User: The target is a gamma-butyrobetaine hydroxylase-like N-terminal domain-containing protein from Alphaproteobacteria.

Target sequence: MGLFSIERTQPVTDSKPWPTEIRLAKDKKQLTVAFDTGESHTFDAEYLRVCSPSAEVQGHSPAQKQTVPGKRDVGIMQIEPVGNYAVRIHFDDLHNTGIFSWDYFLKLARDRDEMWGGYLKDLEAKGLSRDPKPRK

Starting nanobody, numbered sequentially: QVQLVESGGGLVQSGDSLRLSCTASGRTISGFSMGWYRQAPGKRRELVADIMPRGIIIYADSVKGRFTISRDNTKDTVYLQMNSLKPEDTAVYYCNAIDGETQPQYWGKGTQVTVSS

A model of the two together, with the target as the first chain:
């Protein structure tokens, strides 16, 4: 008998992971969200910025979604608690309308390759760049 | 409606500890996110730590492991225990409260922390 004879009945012990700690990196370019499941996810500020759940980025329908260029160097200035379910992230480009729920952080972690890869393809298709324009 | 009064600031040497306190009046704080921000001369106000009503804690990574935020809802008070202080921690420290239901923000007047080398 194998040491790991598998009982495939795995009960769902938690219906939804809940954060225990959020950390803003010293350079303001990364945010780490730790969950009570032991998961910990680190997000680049750029990724959070271009995938912000704000209507400014997502629009009011999928067809209105914006491909936001020039954010390679964006940083996070503030993390503002919203109730018990989210944070509002204030970026140094003055974008502050995105409310990042705990579920949205989990989506960003789970779907990172698809969402980031899709963003890069959209930039290329539109002739846009991650790089900020030089000053003047 | 909510008034926040900070205390515990002062002049200390590198490596020392300080404990900041912020006491709220006008309303109980049990439903508030309570936090500390700091502003050094010539710099923008930046997050230090925040504790949400259900105990989620937010830290700036620059203070994690050295600073600990806590709250005592029975005293309407939030604390910042600051250990292993460094000259770069020198700033005015502001208490902040955000009503978790309606989201108005309240700020204290600040307390000066100065860390000499």
């Amino acid at each position: 008998m194998g040491l790991f004879s598998i009982e495939r009945t795995q009960p769902v012990t938690d219906s939804k992971p809940w954060p225990t700690e959020i950390r803003l990196a010293k350079d303001k370019k990364q945010l780490t969200v730790a969950f009570d499941t032991g998961e910990s996810h680190t997000f680049d500020a750029e990724y959070l910025r271009v995938c912000s759940p704000s209507a400014e980025v997502q629009g009011h329908s999928p067809a209105q979604k914006q491909t936001v260029p020039g954010k390679r160097d964006v940083g996070i200035m503030q993390i503002e608690p919203v109730g018990n379910y989210a944070v509002r992230i204030h970026f140094d480009d003055l974008h502050n309308t995105g409310i990042f729920s705990w579920d949205y952080f989990l989506k960003l972690a789970r779907d990172r390759d698809e969402m980031w890869g899709g963003y890069l393809k959209d930039l290329e298709a539109k002739g846009l760049s991650r790089d900020p324009k030089p000053r003047k | 409606q909510v008034q926040l009064v900070e205390s515990g600031g002062g002049l200390v040497q590198s490596g020392d500890s300080l404990r900041l306190s912020c006491t709220a009046s006008g309303r109980t704080i049990s439903g508030f996110s309570m936090g500390w921000y700091r502003q050094a001369p010539g710099k923008r106000r930046e997050l230090v730590a925040d504790i949400m009503p259900r105990g989620i804690i937010i830290y700036a990574d620059s203070v994690k492991g050295r600073f600990t935020i806590s709250r005592d809802n029975t005293k309407d008070t939030v604390y910042l225990q600051m250990n292993s202080l460094k000259p770069e921690d020198t700033a005015v420290y502001y208490c902040n409260a955000i009503d978790g239901e309606t989201q108005p923000q309240y700020w204290g007047k600040g307390t000066q922390v100065t860390v000499s080398s």

Advisor: All structures and outcomes here are model predictions, with nothing measured experimentally.

User: Does changing the binder's Pro53 to Ala weaken or strengthen its grip?

Advisor: It greatly weakens the predicted grip. Pro53, in CDR2, rests against the target's Asn84, while the variant has no reliable placement on the target. That small contact doesn't explain so large a loss.

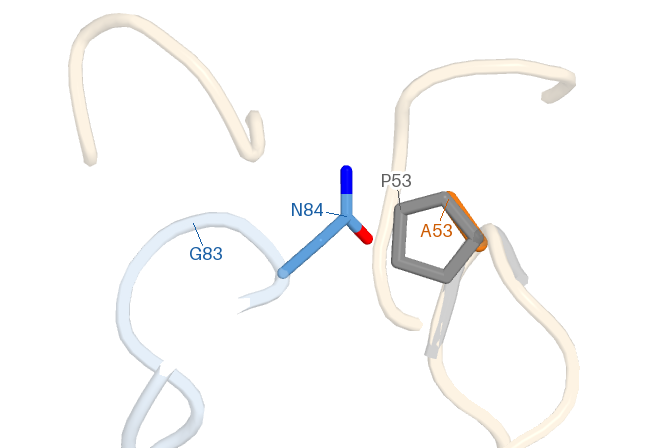
Pro53 to Ala near Gly83 and Asn84, with the old side chain gray, the new one orange and target residues blue. These views use one predicted model apiece and draw its polar contacts as dashes; the text goes by what most predictions agree on, which may be fewer bonds.

User: Is the variant with Ile56 to Asn, Tyr59 to Ala and Ile98 to Pro an improvement?

Advisor: No, it's a large predicted step backward. In CDR2, Ile56 lies against the target's Trp18, Pro19, Ile22 and Trp102, and Tyr59 against its Glu21. Ile98, in CDR3, grazes the target's Glu80 and Pro81. The variant has no dependable pose, and no single substitution can be blamed.

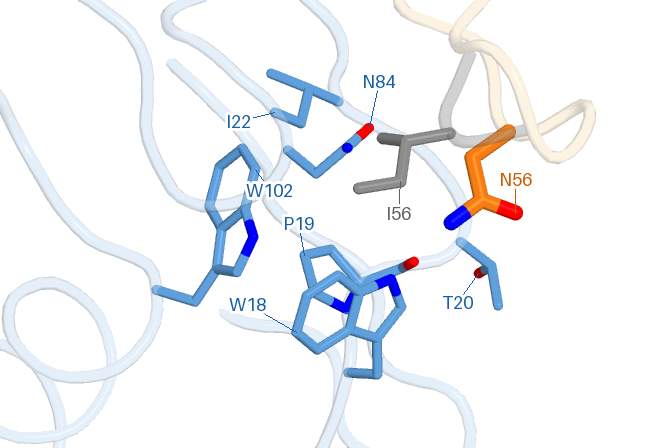
Ile56 to Asn, overlaid on the earlier design's pose, near target Trp18, Pro19, Ile22 and Trp102.

User: Does the nanobody bind better with Tyr59 to Glu?

Advisor: Yes, it's predicted to bind better, and this becomes the incumbent. Position 59 keeps its backbone hydrogen bonds to the target's Ile22 and Leu24, and the binder's Ile58 gains contact with target Pro81. Glu59 sits near the target's like-charged Glu21, so the benefit may come from removing the ring more than from adding an acid.

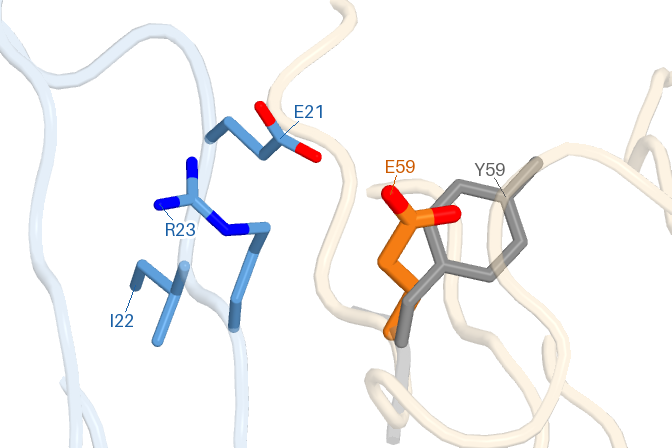
Tyr59 to Glu beside target Glu21, Ile22 and Arg23.

User: Does Ser33 to His give better affinity than the incumbent has?

Advisor: No, far poorer predicted affinity. Ser33, in CDR1, fits against the target's Pro81, and with histidine the complex becomes uncertain. There may be too little room for a ring.

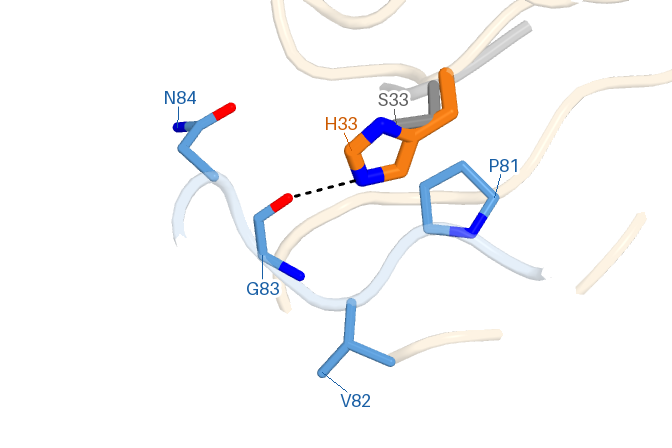
Ser33 to His near target Pro81, Val82, Gly83 and Asn84.

User: Verdict on Arg54 to Tyr?

Advisor: Strongly detrimental, as modelled. Arg54, in CDR2, touches the target's Asn84, whereas the variant finds no convincing pose. A rigid ring may substitute poorly for a long, flexible, charged side chain.

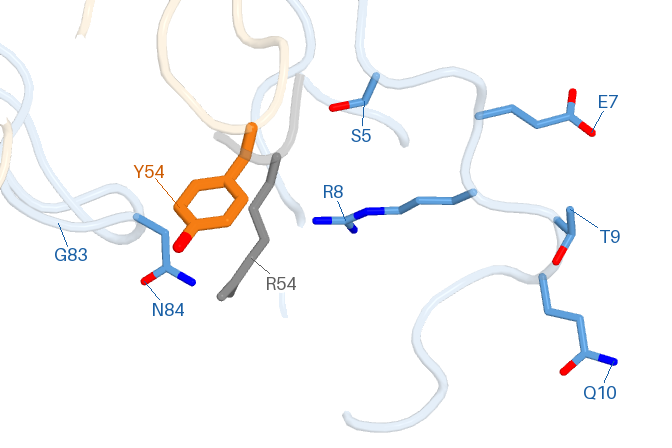
Arg54 to Tyr, with target Glu7, Gln10 and Asn84.

User: Is binding preserved with Met52 to Ile, Ile56 to Met and Ile57 to Tyr?

Advisor: No, predicted binding is sharply reduced. Met52 nestles against the target's Pro81, Asn84 and Trp102, Ile56 meets its Pro19, Ile22 and Trp102, and Ile57 pairs backbones with its Thr20 and Ile22. Changing all three CDR2 residues leaves no trustworthy pose, and their effects can't be separated.

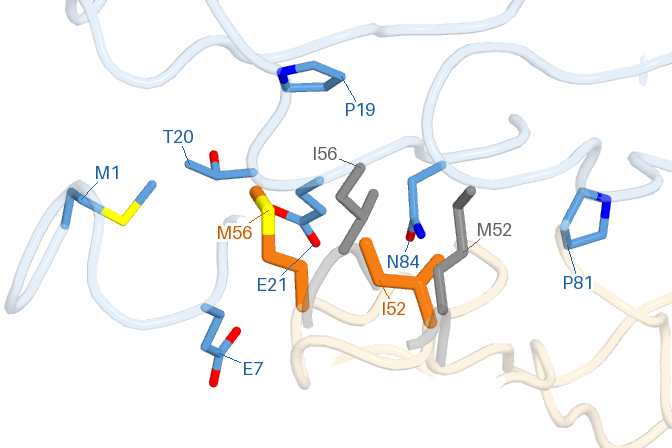
Ile56 to Met and Met52 to Ile, overlaid on the earlier design's pose, near target Pro19, Pro81 and Asn84.

User: Does Ile56 to Thr weaken or strengthen the grip?

Advisor: It strengthens the predicted grip, making a new incumbent. Threonine keeps the contacts with the target's Pro19 and Ile22, gives up Trp102 and adds a hydrogen bond to the Pro19 backbone. The binder's Arg54 also leaves target Asn84. Threonine is branched like isoleucine but carries a hydroxyl, which probably suits a spot offering both nonpolar surface and a polar backbone partner.

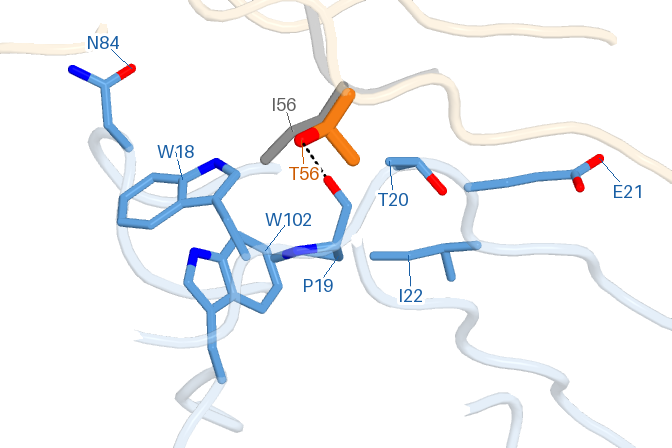
Ile56 to Thr among target Trp18, Pro19, Ile22 and Trp102.

User: Is the Ile57 to Leu variant an improvement over the incumbent?

Advisor: Yes, a predicted improvement, and it's carried forward. Both residues make the same backbone hydrogen bonds to the target's Thr20 and Ile22, and the binder's Lys64 loses its salt bridge to target Glu21. These contacts don't account for the gain.

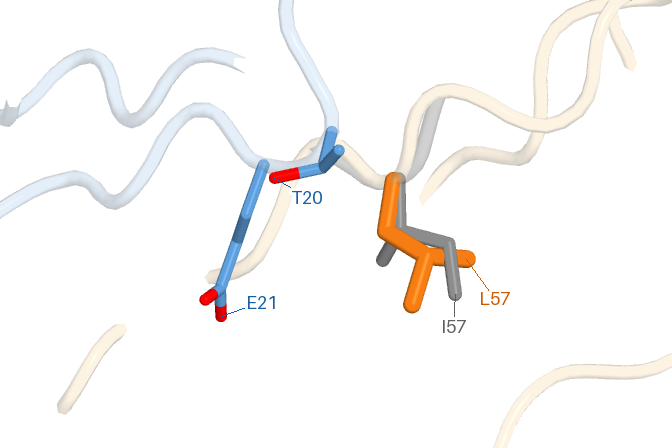
Ile57 to Leu beside target Thr20 and Glu21.

User: Does it bind better with Ile98 to Phe?

Advisor: No, worse in the prediction. Phenylalanine presses on the target's Glu80 and Pro81, which isoleucine only brushes, and the binder's Thr56 gains a hydrogen bond to target Trp18. But the binder's Gln103 loses its hydrogen bonds to the backbone of target Pro81 and Gly83, along with its contact with Val82. The ring seems to unsettle a more valuable part of CDR3.

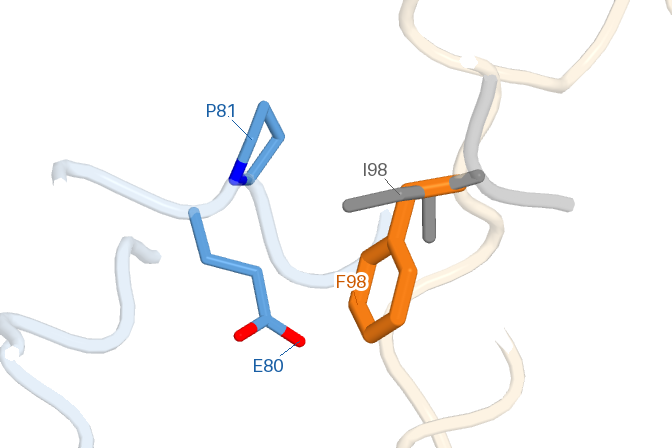
Ile98 to Phe beside target Glu80 and Pro81.

User: Does Pro53 to Asp give better affinity?

Advisor: No, about equal predicted affinity, so proline stays. Either residue only skims the target's Asn84 here. The binder's Glu59 gains a salt bridge to target Arg23, which the binder's Asp61 now also lies against, without a net benefit.

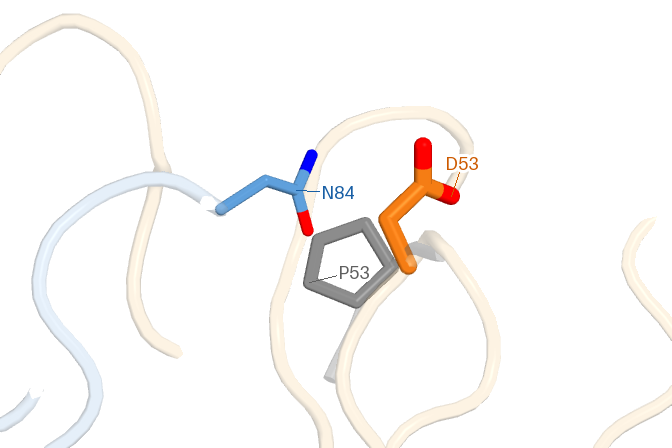
Pro53 to Asp near target Asn84.

User: Verdict on Glu59 to Gln, Ile98 to Val and Gln105 to Glu together?

Advisor: Beneficial by prediction, and all three enter the incumbent. Gln59 keeps the backbone pairing while removing a negative charge beside the target's Glu21, and the binder's Lys64 regains its salt bridge to that residue. Val98 settles against target Pro81. In CDR3, Gln105 only grazes the target's Gln78 and Glu80, whereas Glu105 hydrogen-bonds to Gln78, though it sits near the like charge of Glu80. Any of these could contribute, but none is isolated.

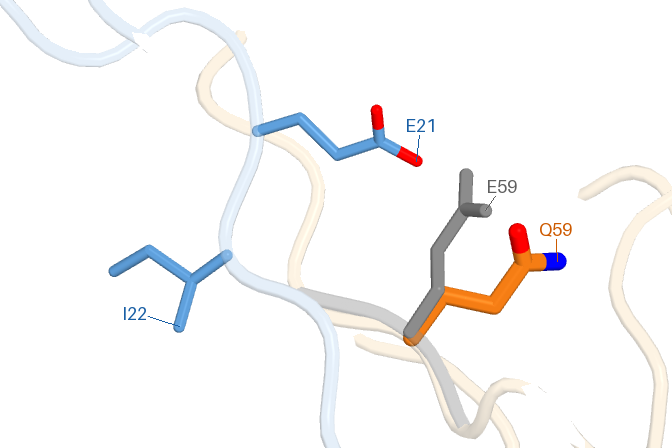
Glu59 to Gln beside target Glu21 and Ile22.

User: Is binding preserved in the Arg54 to Gly variant?

Advisor: No, it's expected to be reduced. In the incumbent, Arg54 leans on the target's Trp18. Glycine loses that contact and scarcely reaches target Asn84. Since tyrosine also fares poorly, arginine's reach or charge may matter more than bulk alone.

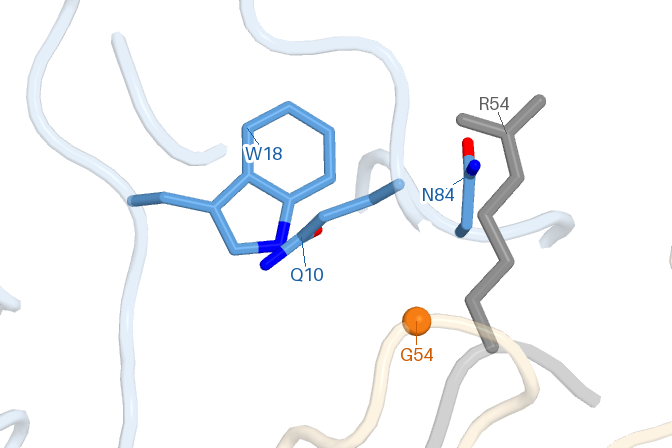
Arg54 to Gly, with target Gln10, Trp18 and Asn84.

User: Does Gln59 to Tyr weaken or strengthen the grip?

Advisor: It weakens the modelled grip considerably. The backbone hydrogen bonds remain, and the ring again lies on the target's Glu21. The binder's Asp50 gains contact with target Pro81, while its Glu46 loses packing against target Lys28. Tyrosine now trails both glutamate and glutamine, suggesting that this charged patch prefers a slimmer polar side chain.

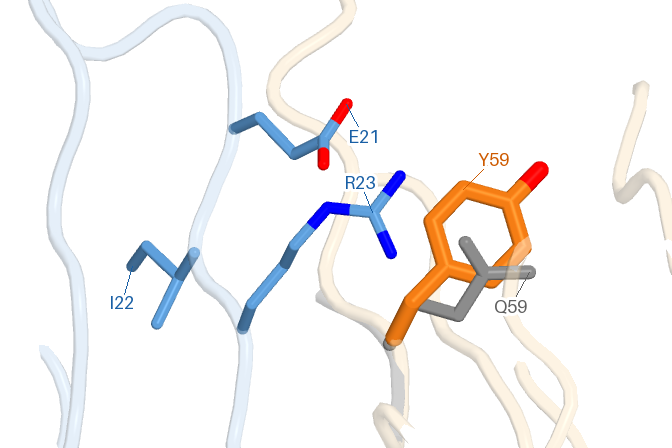
Gln59 to Tyr beside target Glu21, Ile22 and Arg23.

User: Is the Pro53 to Ser variant an improvement?

Advisor: No, it's predicted to be on par, and isn't kept. Serine makes lighter contact than proline with the target's Asn84. With aspartate also tolerated, the proline ring appears dispensable, and the loss with alanine in the starting design remains unexplained.

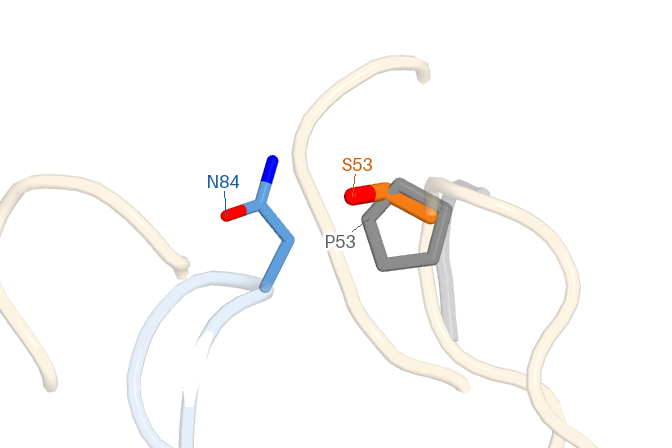
Pro53 to Ser near target Asn84.

User: Does it bind better with Gly100 to Ala?

Advisor: No, about the same in the model, so glycine stays. The added methyl in CDR3 turns a glancing touch on the target's Gly83 into closer packing, apparently too small a change to matter.

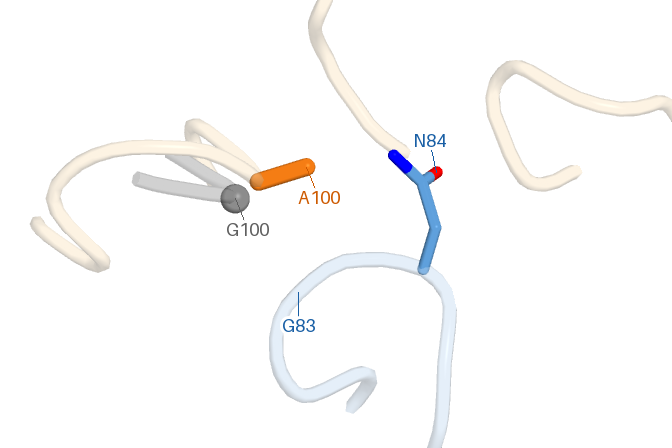
Gly100 to Ala near target Gly83 and Asn84.

User: Does Met52 to Tyr give better affinity than the incumbent has?

Advisor: No, poorer predicted affinity. Tyrosine keeps methionine's contacts with the target's Pro81, Asn84 and Trp102 and adds a hydrogen bond to its Ala86 backbone. The binder's Asp50 gains contact with target Pro81, but its Thr56 comes away from target Ile22. The stiff ring may shift CDR2 where flexible methionine can adapt.

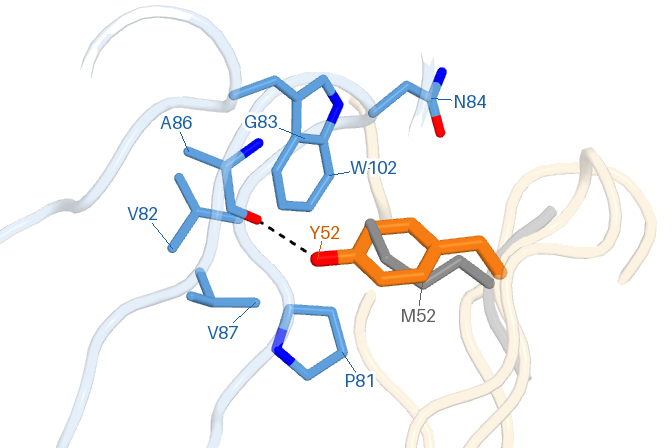
Met52 to Tyr among target Pro81, Asn84, Ala86 and Trp102.

User: Which design is best overall?

Advisor: The incumbent, carrying Ile56 to Thr, Ile57 to Leu, Tyr59 to Gln, Ile98 to Val and Gln105 to Glu. It's predicted to bind far better than the start, with a confidently modelled interface.

Final sequence: QVQLVESGGGLVQSGDSLRLSCTASGRTISGFSMGWYRQAPGKRRELVADIMPRGTLIQADSVKGRFTISRDNTKDTVYLQMNSLKPEDTAVYYCNAVDGETQPEYWGKGTQVTVSS

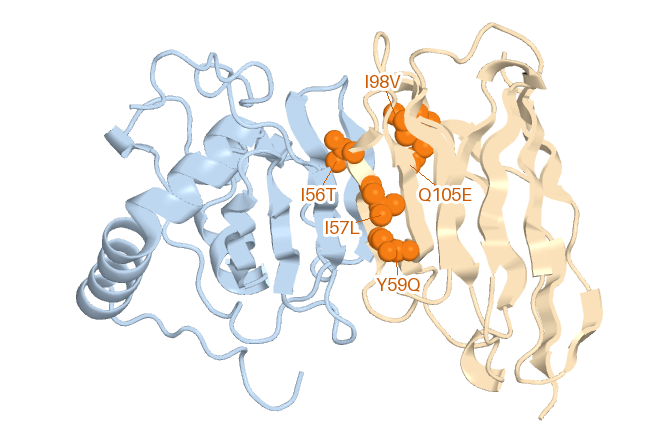
The final complex, with the target pale blue, the binder pale orange and side chains differing from the start as orange spheres.

User: What does this target want from a binder?

Advisor: The predictions favor engaging two target strands. Along Thr20 to Leu24, the binder's Leu57, Gln59 and Asp61 supply backbone hydrogen bonds. Along Met77 to Val82, its Tyr37, Gln103 and Glu105 supply hydrogen bonds, while Ser33, Met52 and Val98 surround target Pro81. The binder's Ile58 touches both strands, and its Glu46, Asp61 and Lys64 form salt bridges with target Lys28, Arg23 and Glu21, respectively. Several of these positions are never varied, so their importance is inferred from contacts alone.

On the binder, the favored side chains are a small one at 33, flexible methionine at 52, arginine at 54, threonine at 56, leucine at 57, a non-aromatic polar one at 59 and a compact aliphatic one at 98. Position 100 accepts alanine, and 53 accepts serine or aspartate, though alanine there fares badly in the starting design. Above all, the predictions favor avoiding aromatic substitutions at 33, 52, 54, 59 and 98, even where the ring adds contacts.